Nanobody replacements against a metagenomic TIR domain-containing protein

The target, a TIR domain-containing protein from metagenomes (possibly one domain of it): MNLSEGPIDIELLKRKMAGAHSLLIMLSNEYIEGMKDPEDEYHLGLNVQIQQAAKGEQDVYLLIRRPIEKDNFSLVMDMLAGSRLKTIVFFDPEDKEDTEMATRIIRFAMASWA

The starting nanobody, numbered sequentially along the chain: QVQLVESGGGLVQAGDSLRVSCAGSGFTFSTYMLGWFRQAPGKEREFVASIAPDGETYYADSVRGRFTISRDNAESMMYLQMNSLKPEDTAVYYCAAFVLLASTRYVKPYNGYWGQGTQVTVSS

Structure prediction before any mutation:
């Protein structure tokens, strides 16, 4: 499930996430700053993902695109403190080894959805 | 089997220092993102600090400047040095480890890789 693309039907997103065995959350500084702004088009979608993860009902895989500001990382970790967080990976999309690692995590998460 | 065991908690006075430790076993300690979380009675668990495999550190605002996280990969230990303790730091402190699972056989249904916790009580 690609949780970061396009305008979001919030109710459909909630329904799909509630049915998944694992959650894959991909974040960046830009997404976290947008999560703080009620006027940002991705604000509600990102908050839904974080709120679902915080319920502690599903395994959570967190991929964080570099660069990430320390305050933003700390905020996300606090929001996910009650979750079943399994994996945190800092990810630079221009680094081949980071890209290969991110791909393996995505494959693992997708296999867990079967 | 991954195990994380905290130690070093206790009762101290406001203004005191205390160091808690986390011993890891059953995994390659050096490749994990490690962290400390805490939960006070009647409150939700909250983030305290974390340390990446490359040594980069992260802190909650409430502890920045007072707490220092560190790791010793050779001994498979993580530490939290807590200075200038306040009554609001009273909590059970949990260590945790987060990384892509090296083996799918280690899928746990809840809370991932967490220790049992160590009690820190700060009296006024």
């Amino acid at each position: 499930m690609n949780l970061s693309e396009g305008p979001i039907d919030i109710e459909l997103l909630k329904r799909k996430m509630a049915g998944a065995h694992s959650l894959l959350i991909m974040l960046s500084n830009e997404y976290i700053e947008g999560m703080k702004d009620p006027e940002d088009e991705y604000h509600l979608g990102l908050n839904v993902q974080i709120q679902q993860a915080a319920k502690g009902e599903q395994d959570v895989y967190l991929l964080i695109r570099r660069p990430i500001e320390k305050d933003n990382f700390s905020l996300v970790m606090d929001m996910l403190a009650g979750s079943r967080l399994k994996t945190i990976v800092f990810f630079d999309p221009e680094d081949k080894e980071d890209t290969e690692m991110a791909t393996r995590i995505i494959r693992f998460a997708m296999a867990s959805w079967a | 089997q991954v195990q994380l065991v905290e130690s070093g908690g206790g009762l101290v006075q406001a203004g005191d220092s205390l160091r808690v430790s986390c011993a890891g076993s059953g995994f390659t300690f050096s490749t994990y993102m490690l962290g400390w979380f805490r939960q006070a009675p009647g409150k939700e668990r909250e983030f305290v600090a974390s340390i990446a495999p490359d040594g980069e550190t992260y802190y909650a605002d409430s502890v920045r400047g007072r707490f220092t996280i560190s790791r010793d990969n050779a001994e498979s230990m993580m530490y939290l040095q807590m200075n200038s303790l306040k009554p609001e730091d009273t909590a059970v402190y949990y260590c945790a480890a987060f990384v892509l699972l090296a083996s799918t056989r280690y899928v746990k249904p809840y809370n991932g890789y967490w220790g049992q916790g160590t009690q820190v009580t700060v009296s006024s």

All structures and binding effects described here are computed predictions, and none has been measured.

1. What happens when the binder changes tyrosine 59 to leucine and threonine 104 to tryptophan? The mutant scores below the starting design, which remains the running best. In CDR2, Tyr59 makes a backbone hydrogen bond to target Ser74, while Thr104 in CDR3 has no lasting contact. The mutant cannot be placed reliably on the target, so the cause is unclear.

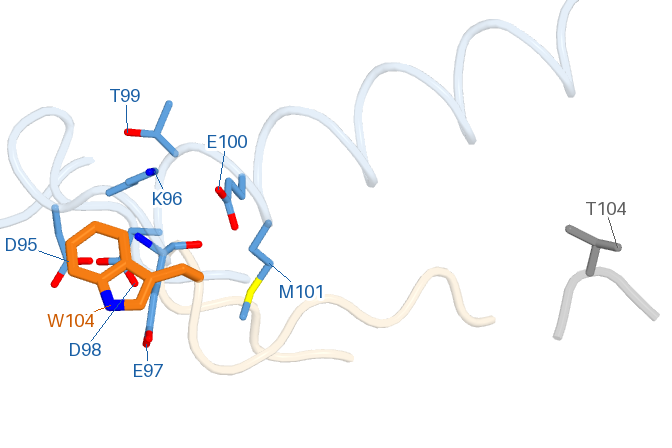
Threonine 104 to tryptophan is overlaid on the earlier pose near target Glu97, Asp98 and Met101, with the old side chain gray, the new one orange and target residues blue. Only one of the repeated predictions is pictured each time, with dashes for its possible hydrogen bonds; the text goes by what most predictions agree on, which may be fewer bonds.

2. How does the binder fare with glutamate 56 to threonine and phenylalanine 98 to valine? It ranks lower than the running best. Glu56 in CDR2 forms a salt bridge with target Lys70, and Phe98 in CDR3 rests against target Leu85 and Ile88. The new pose is uncertain, but threonine lacks the charge and valine has less hydrophobic reach, so either could be responsible.

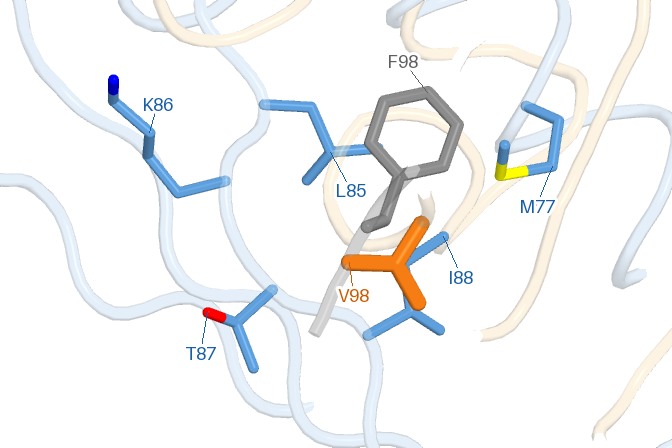
Phenylalanine 98 to valine is overlaid on the earlier pose near target Met77, Leu85 and Ile88.

3. What about exchanging aromatics, tyrosine 58 to tryptophan and phenylalanine 98 to tyrosine? The pair is predicted to destabilize the complex, and no dependable pose emerges. Tyr58 in CDR2 lies against target Lys70 and Phe73. Tryptophan may fit there poorly, or the hydroxyl added at binder position 98 may be unwelcome beside target Leu85 and Ile88.

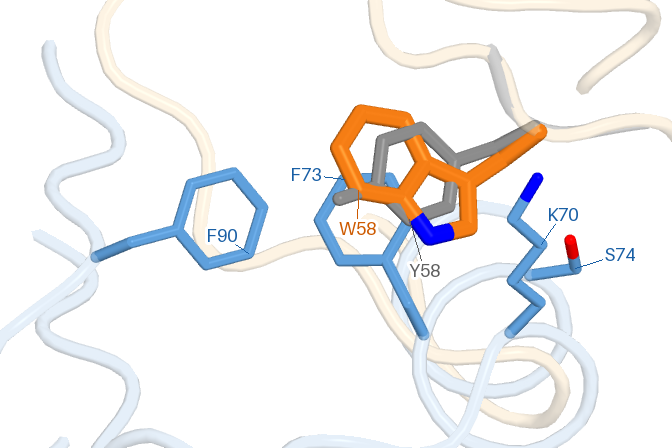
Tyrosine 58 to tryptophan is overlaid on the earlier pose near target Lys70 and Phe73.

4. Where do tyrosine 58 to valine and leucine 100 to phenylalanine leave the design? They put it below the running best, without a settled pose. Valine probably cannot cover target Lys70 and Phe73 as the tyrosine ring does. Leu100 in CDR3 has no regular contact at this stage, and the effect of enlarging it is unknown.

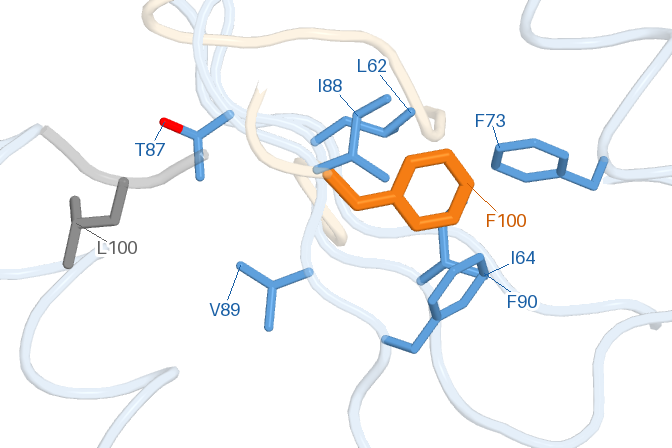
Leucine 100 to phenylalanine is overlaid on the earlier pose near target Ile88 and Phe90.

5. What comes of proline 109 to valine and asparagine 111 to leucine, both in CDR3? This mutant ranks lower, and its placement is unreliable. Neither original residue touches the target consistently, so contacts offer no explanation. A change in the loop's shape is one possibility.

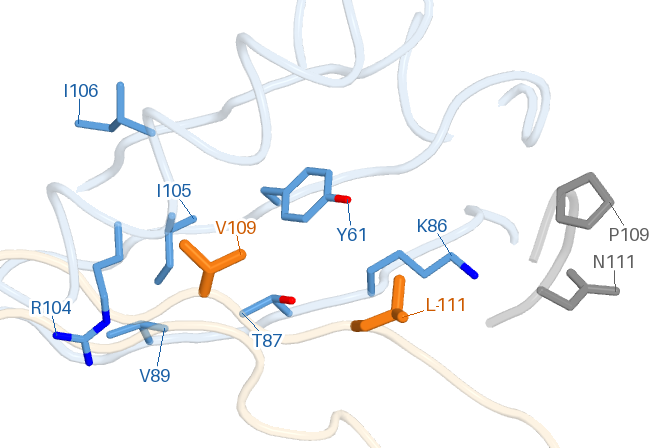
Proline 109 to valine and asparagine 111 to leucine are overlaid on the earlier pose near target Tyr61, Lys86 and Thr87.

6. What is the effect of tyrosine 58 to aspartate with glycine 112 to aspartate? The model predicts a less stable complex and finds no convincing pose. Aspartate could in principle pair with target Lys70, but it offers no ring for target Phe73. Gly112 in CDR3 only grazes target Leu85 and Lys86, and a side chain there might restrict the loop.

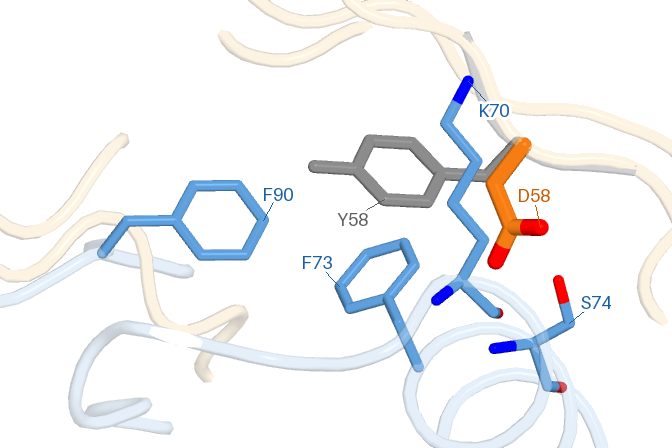
Tyrosine 58 to aspartate is overlaid on the earlier pose near target Lys70 and Phe73.

7. How do serine 50 to aspartate and asparagine 111 to phenylalanine compare with the running best? Together they score below it. Ser50 in CDR2 brushes target Phe73, and Asn111 has no stable contact. Burying a charge beside that ring could be costly, though with no trustworthy pose this remains an inference.

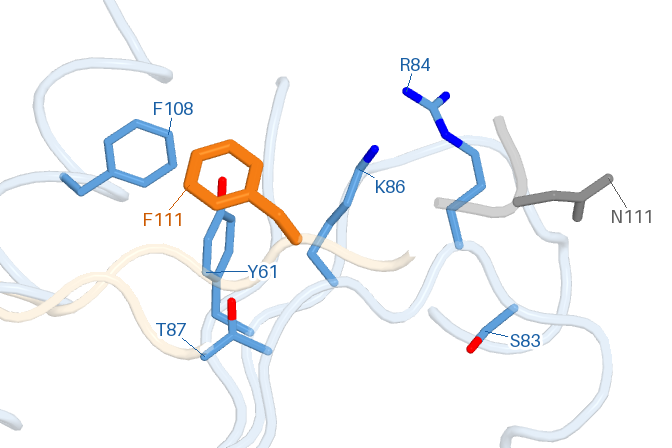
Asparagine 111 to phenylalanine is overlaid on the earlier pose near target Lys86 and Thr87.

8. What if neighbors change together, tyrosine 58 to arginine and tyrosine 59 to histidine? The ranking falls, and the pose is unresolved. Arginine would put a positive charge near target Lys70, where the tyrosine ring sits. Histidine could still supply the backbone hydrogen bond to target Ser74, but whether it does is unknown.

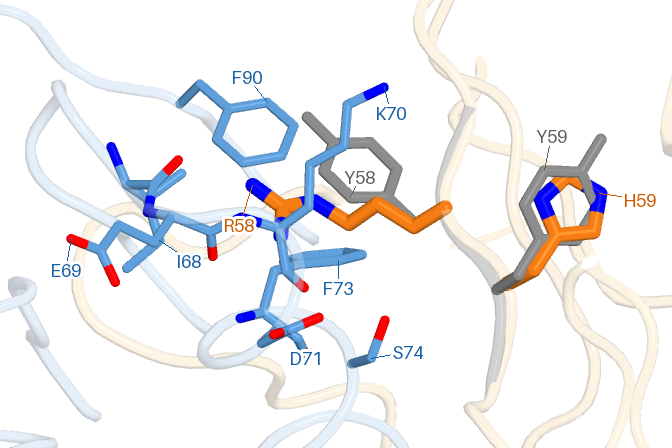
Tyrosine 58 to arginine and tyrosine 59 to histidine are overlaid on the earlier pose near target Lys70, Phe73 and Ser74.

9. How does tyrosine 58 to glutamine perform alongside tyrosine 110 to glutamate? The mutant is predicted to destabilize the complex and has no clear position on the target. Glutamine removes the aromatic surface facing target Lys70 and Phe73. Tyr110 in CDR3 has no persistent contact, so its part is hard to judge.

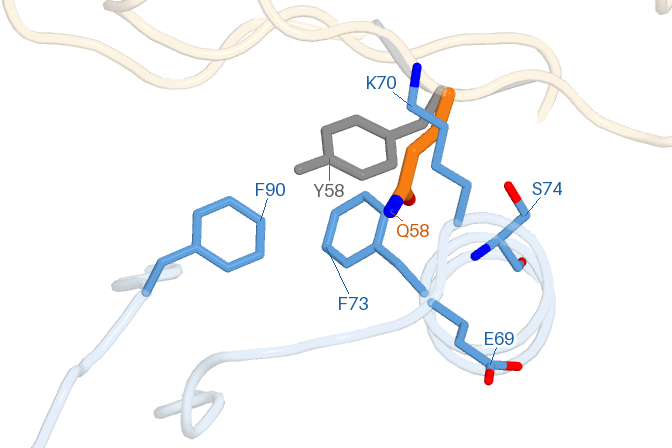
Tyrosine 58 to glutamine is overlaid on the earlier pose near target Lys70 and Phe73.

10. What does tyrosine 58 to arginine do when paired with leucine 100 to valine? The result scores below the running best, again with an uncertain pose. Leu100 has no regular contact to lose. Large, small, polar and charged substitutes for Tyr58 have all ranked lower, suggesting that tyrosine suits target Lys70 and Phe73, although each came with another replacement.

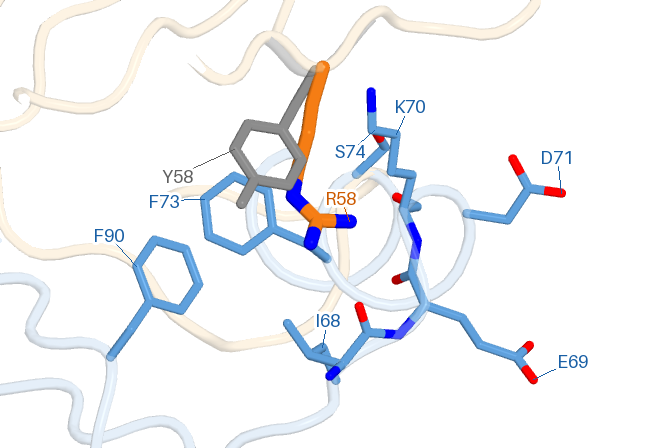
Tyrosine 58 to arginine is overlaid on the earlier pose near target Lys70, Asp71 and Phe73.

11. What follows from aspartate 54 to tyrosine and proline 109 to tyrosine? The design ranks lower and cannot be positioned with confidence. Neither Asp54 in CDR2 nor Pro109 in CDR3 is in steady contact with the target, so the contacts leave this result unexplained.

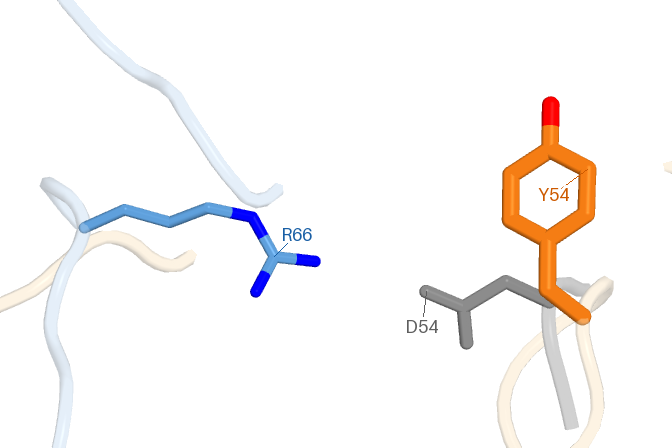
Aspartate 54 to tyrosine is overlaid on the earlier pose near target Arg66.

12. How does the complex respond to serine 50 to aspartate and glutamate 56 to glutamine? It is predicted to be less stable, and the starting design is still the running best. Glutamine keeps glutamate's length but cannot form the salt bridge to target Lys70, while aspartate brings charge toward target Phe73. No reliable pose shows which matters.

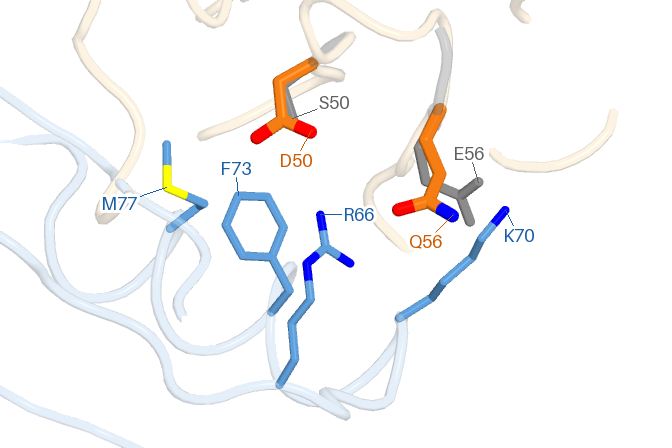
Serine 50 to aspartate and glutamate 56 to glutamine are overlaid on the earlier pose near target Lys70 and Phe73.

13. What happens with proline 109 to glycine and tyrosine 110 to histidine? The mutant scores above the starting design and becomes the running best. Neither position holds a steady contact before or after, but binder Phe98 now also packs against target Met77. Glycine's flexibility may let CDR3 settle differently, although the histidine could equally contribute.

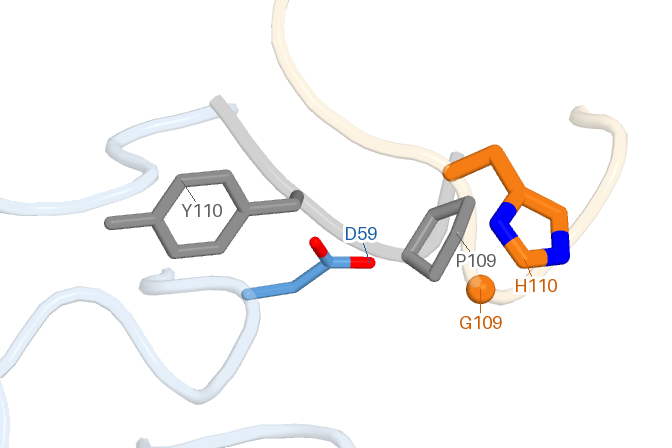
Proline 109 to glycine and tyrosine 110 to histidine are shown with the old binder laid onto the new pose, near target Asp59.

14. Where does the design rank with valine 99 to histidine and alanine 102 to methionine, both in CDR3? It is about level with the running best, and the pair is not kept. Val99 now makes backbone-to-backbone hydrogen bonds with target Lys86 and Ile88 and packs against target Thr87. Histidine preserves the bonds, which need no particular side chain, but loses the packing. Met102, like the alanine, finds no lasting contact.

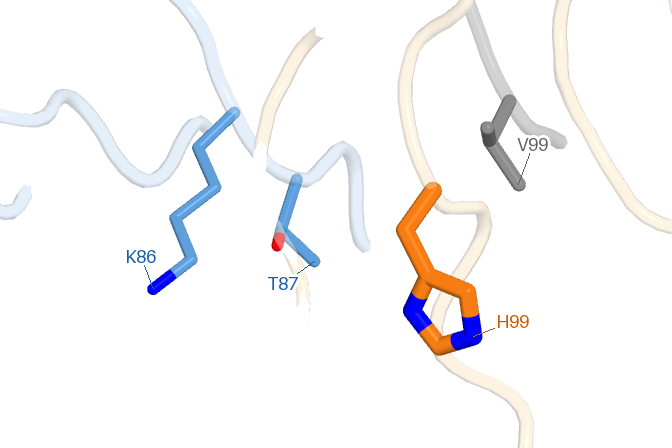
Valine 99 to histidine is shown with target Lys86 and Thr87.

15. And with valine 99 to threonine and alanine 102 to leucine? This mutant ranks far higher and becomes the running best. Threonine, branched like valine, keeps both the backbone bonds and the packing on target Thr87, while Leu102 reaches target Phe90. Binder Leu101 gains a backbone-to-backbone hydrogen bond with Phe90, and binder His110 gains a backbone hydrogen bond to target Lys86 and a hydrogen bond to Thr87. CDR3 appears to pair more fully with the target's strand, though neither replacement can be credited alone.

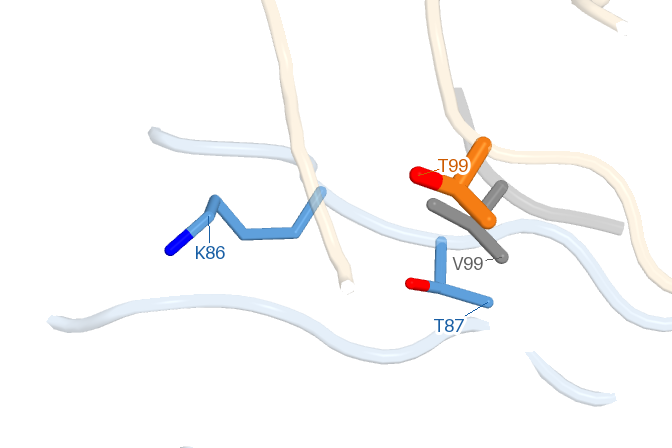
Valine 99 to threonine is shown with target Lys86 and Thr87.

16. What do tyrosine 59 to methionine and asparagine 111 to arginine do? They are predicted to destabilize the complex greatly and are dropped. Met59 keeps the backbone hydrogen bond to target Ser74, and Arg111, like the asparagine, only skims target Lys86 and Thr87. Elsewhere, binder His110 loses its packing against target Phe108. That loss or charge repulsion from Lys86 may contribute, but the contacts hardly account for so large a fall.

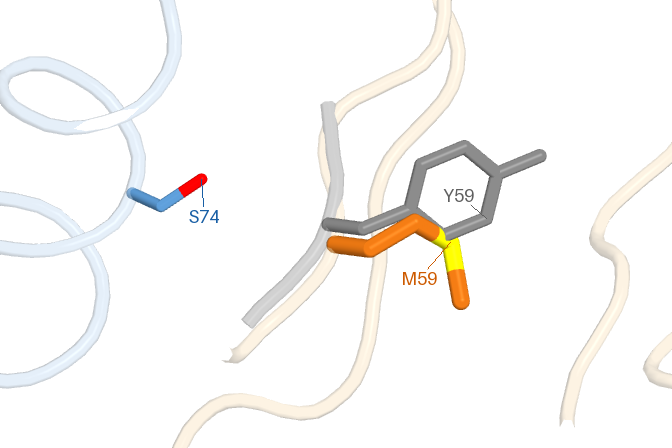
Tyrosine 59 to methionine is shown with target Ser74.

17. How do leucine 101 to phenylalanine and threonine 104 to glycine turn out in CDR3? The mutant scores above the running best and takes its place. Phe101 retains leucine's packing against target Thr87, Val89, Met101 and Ile105, along with the backbone bonds to Ile88 and Phe90. Thr104 only brushes target Glu97, whereas Gly104 makes a backbone hydrogen bond to target Asp98. Binder Thr99 no longer packs against Thr87. The ring may fill its largely hydrophobic site better, or glycine may let the loop approach more closely.

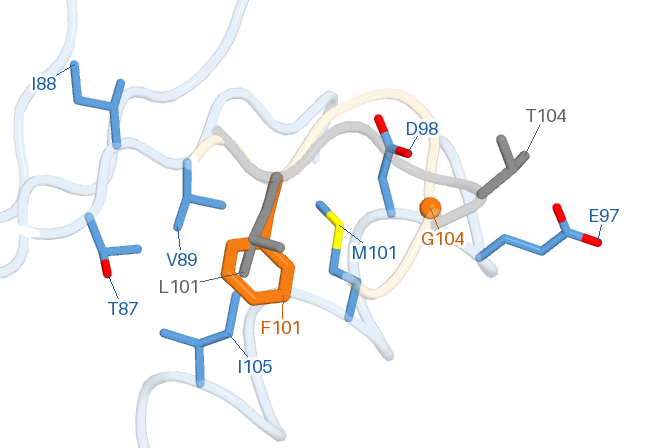
Leucine 101 to phenylalanine and threonine 104 to glycine are shown with target Val89, Asp98, Met101 and Ile105.

The best design overall is mutant 17, which carries the replacements from mutants 13, 15 and 17. It ranks far higher than the start, and its interface is predicted with confidence.

Its sequence: QVQLVESGGGLVQAGDSLRVSCAGSGFTFSTYMLGWFRQAPGKEREFVASIAPDGETYYADSVRGRFTISRDNAESMMYLQMNSLKPEDTAVYYCAAFTLFLSGRYVKGHNGYWGQGTQVTVSS

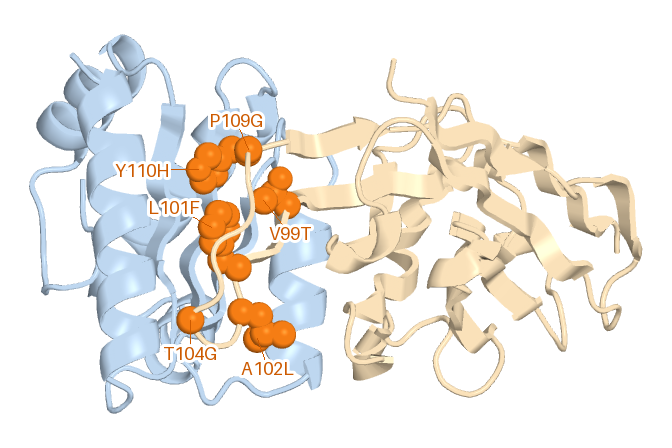
The whole final complex is shown with the target pale blue, the binder pale orange and the side chains that differ from the start as orange spheres.

What does this target want from a binder? The predictions favor a CDR3 whose backbone pairs with the target from Lys86 to Phe90, through binder Thr99 and Phe101. Around that pairing they favor hydrophobic side chains: Phe98 against target Met77, Leu85 and Ile88, Leu100 and Leu102 against Phe90, and Phe101 between the strand and the helix bearing Met101 and Ile105. The preferred loop also has glycines at 104 and 109, Tyr106 against target Arg104, and His110, which hydrogen bonds to target Lys86 and Thr87 and packs against Tyr61, Ile105 and Phe108.

At the target helix spanning Lys70 to Asp78, the predictions favor keeping the acidic binder Glu56 for Lys70, the aromatic Tyr58 for Lys70 and Phe73, and Tyr59. Binder Met33, Phe47 and the salt bridge from Arg64 to target Asp71 also support the modelled interface, though these positions are never varied.

The predictions disfavor replacing binder Tyr58, Tyr59 or Phe98, neutralizing Glu56, putting aspartate at 50 and enlarging Asn111. Because every replacement is tested in a pair, these preferences are inferred from combinations and remain uncertain for any single position.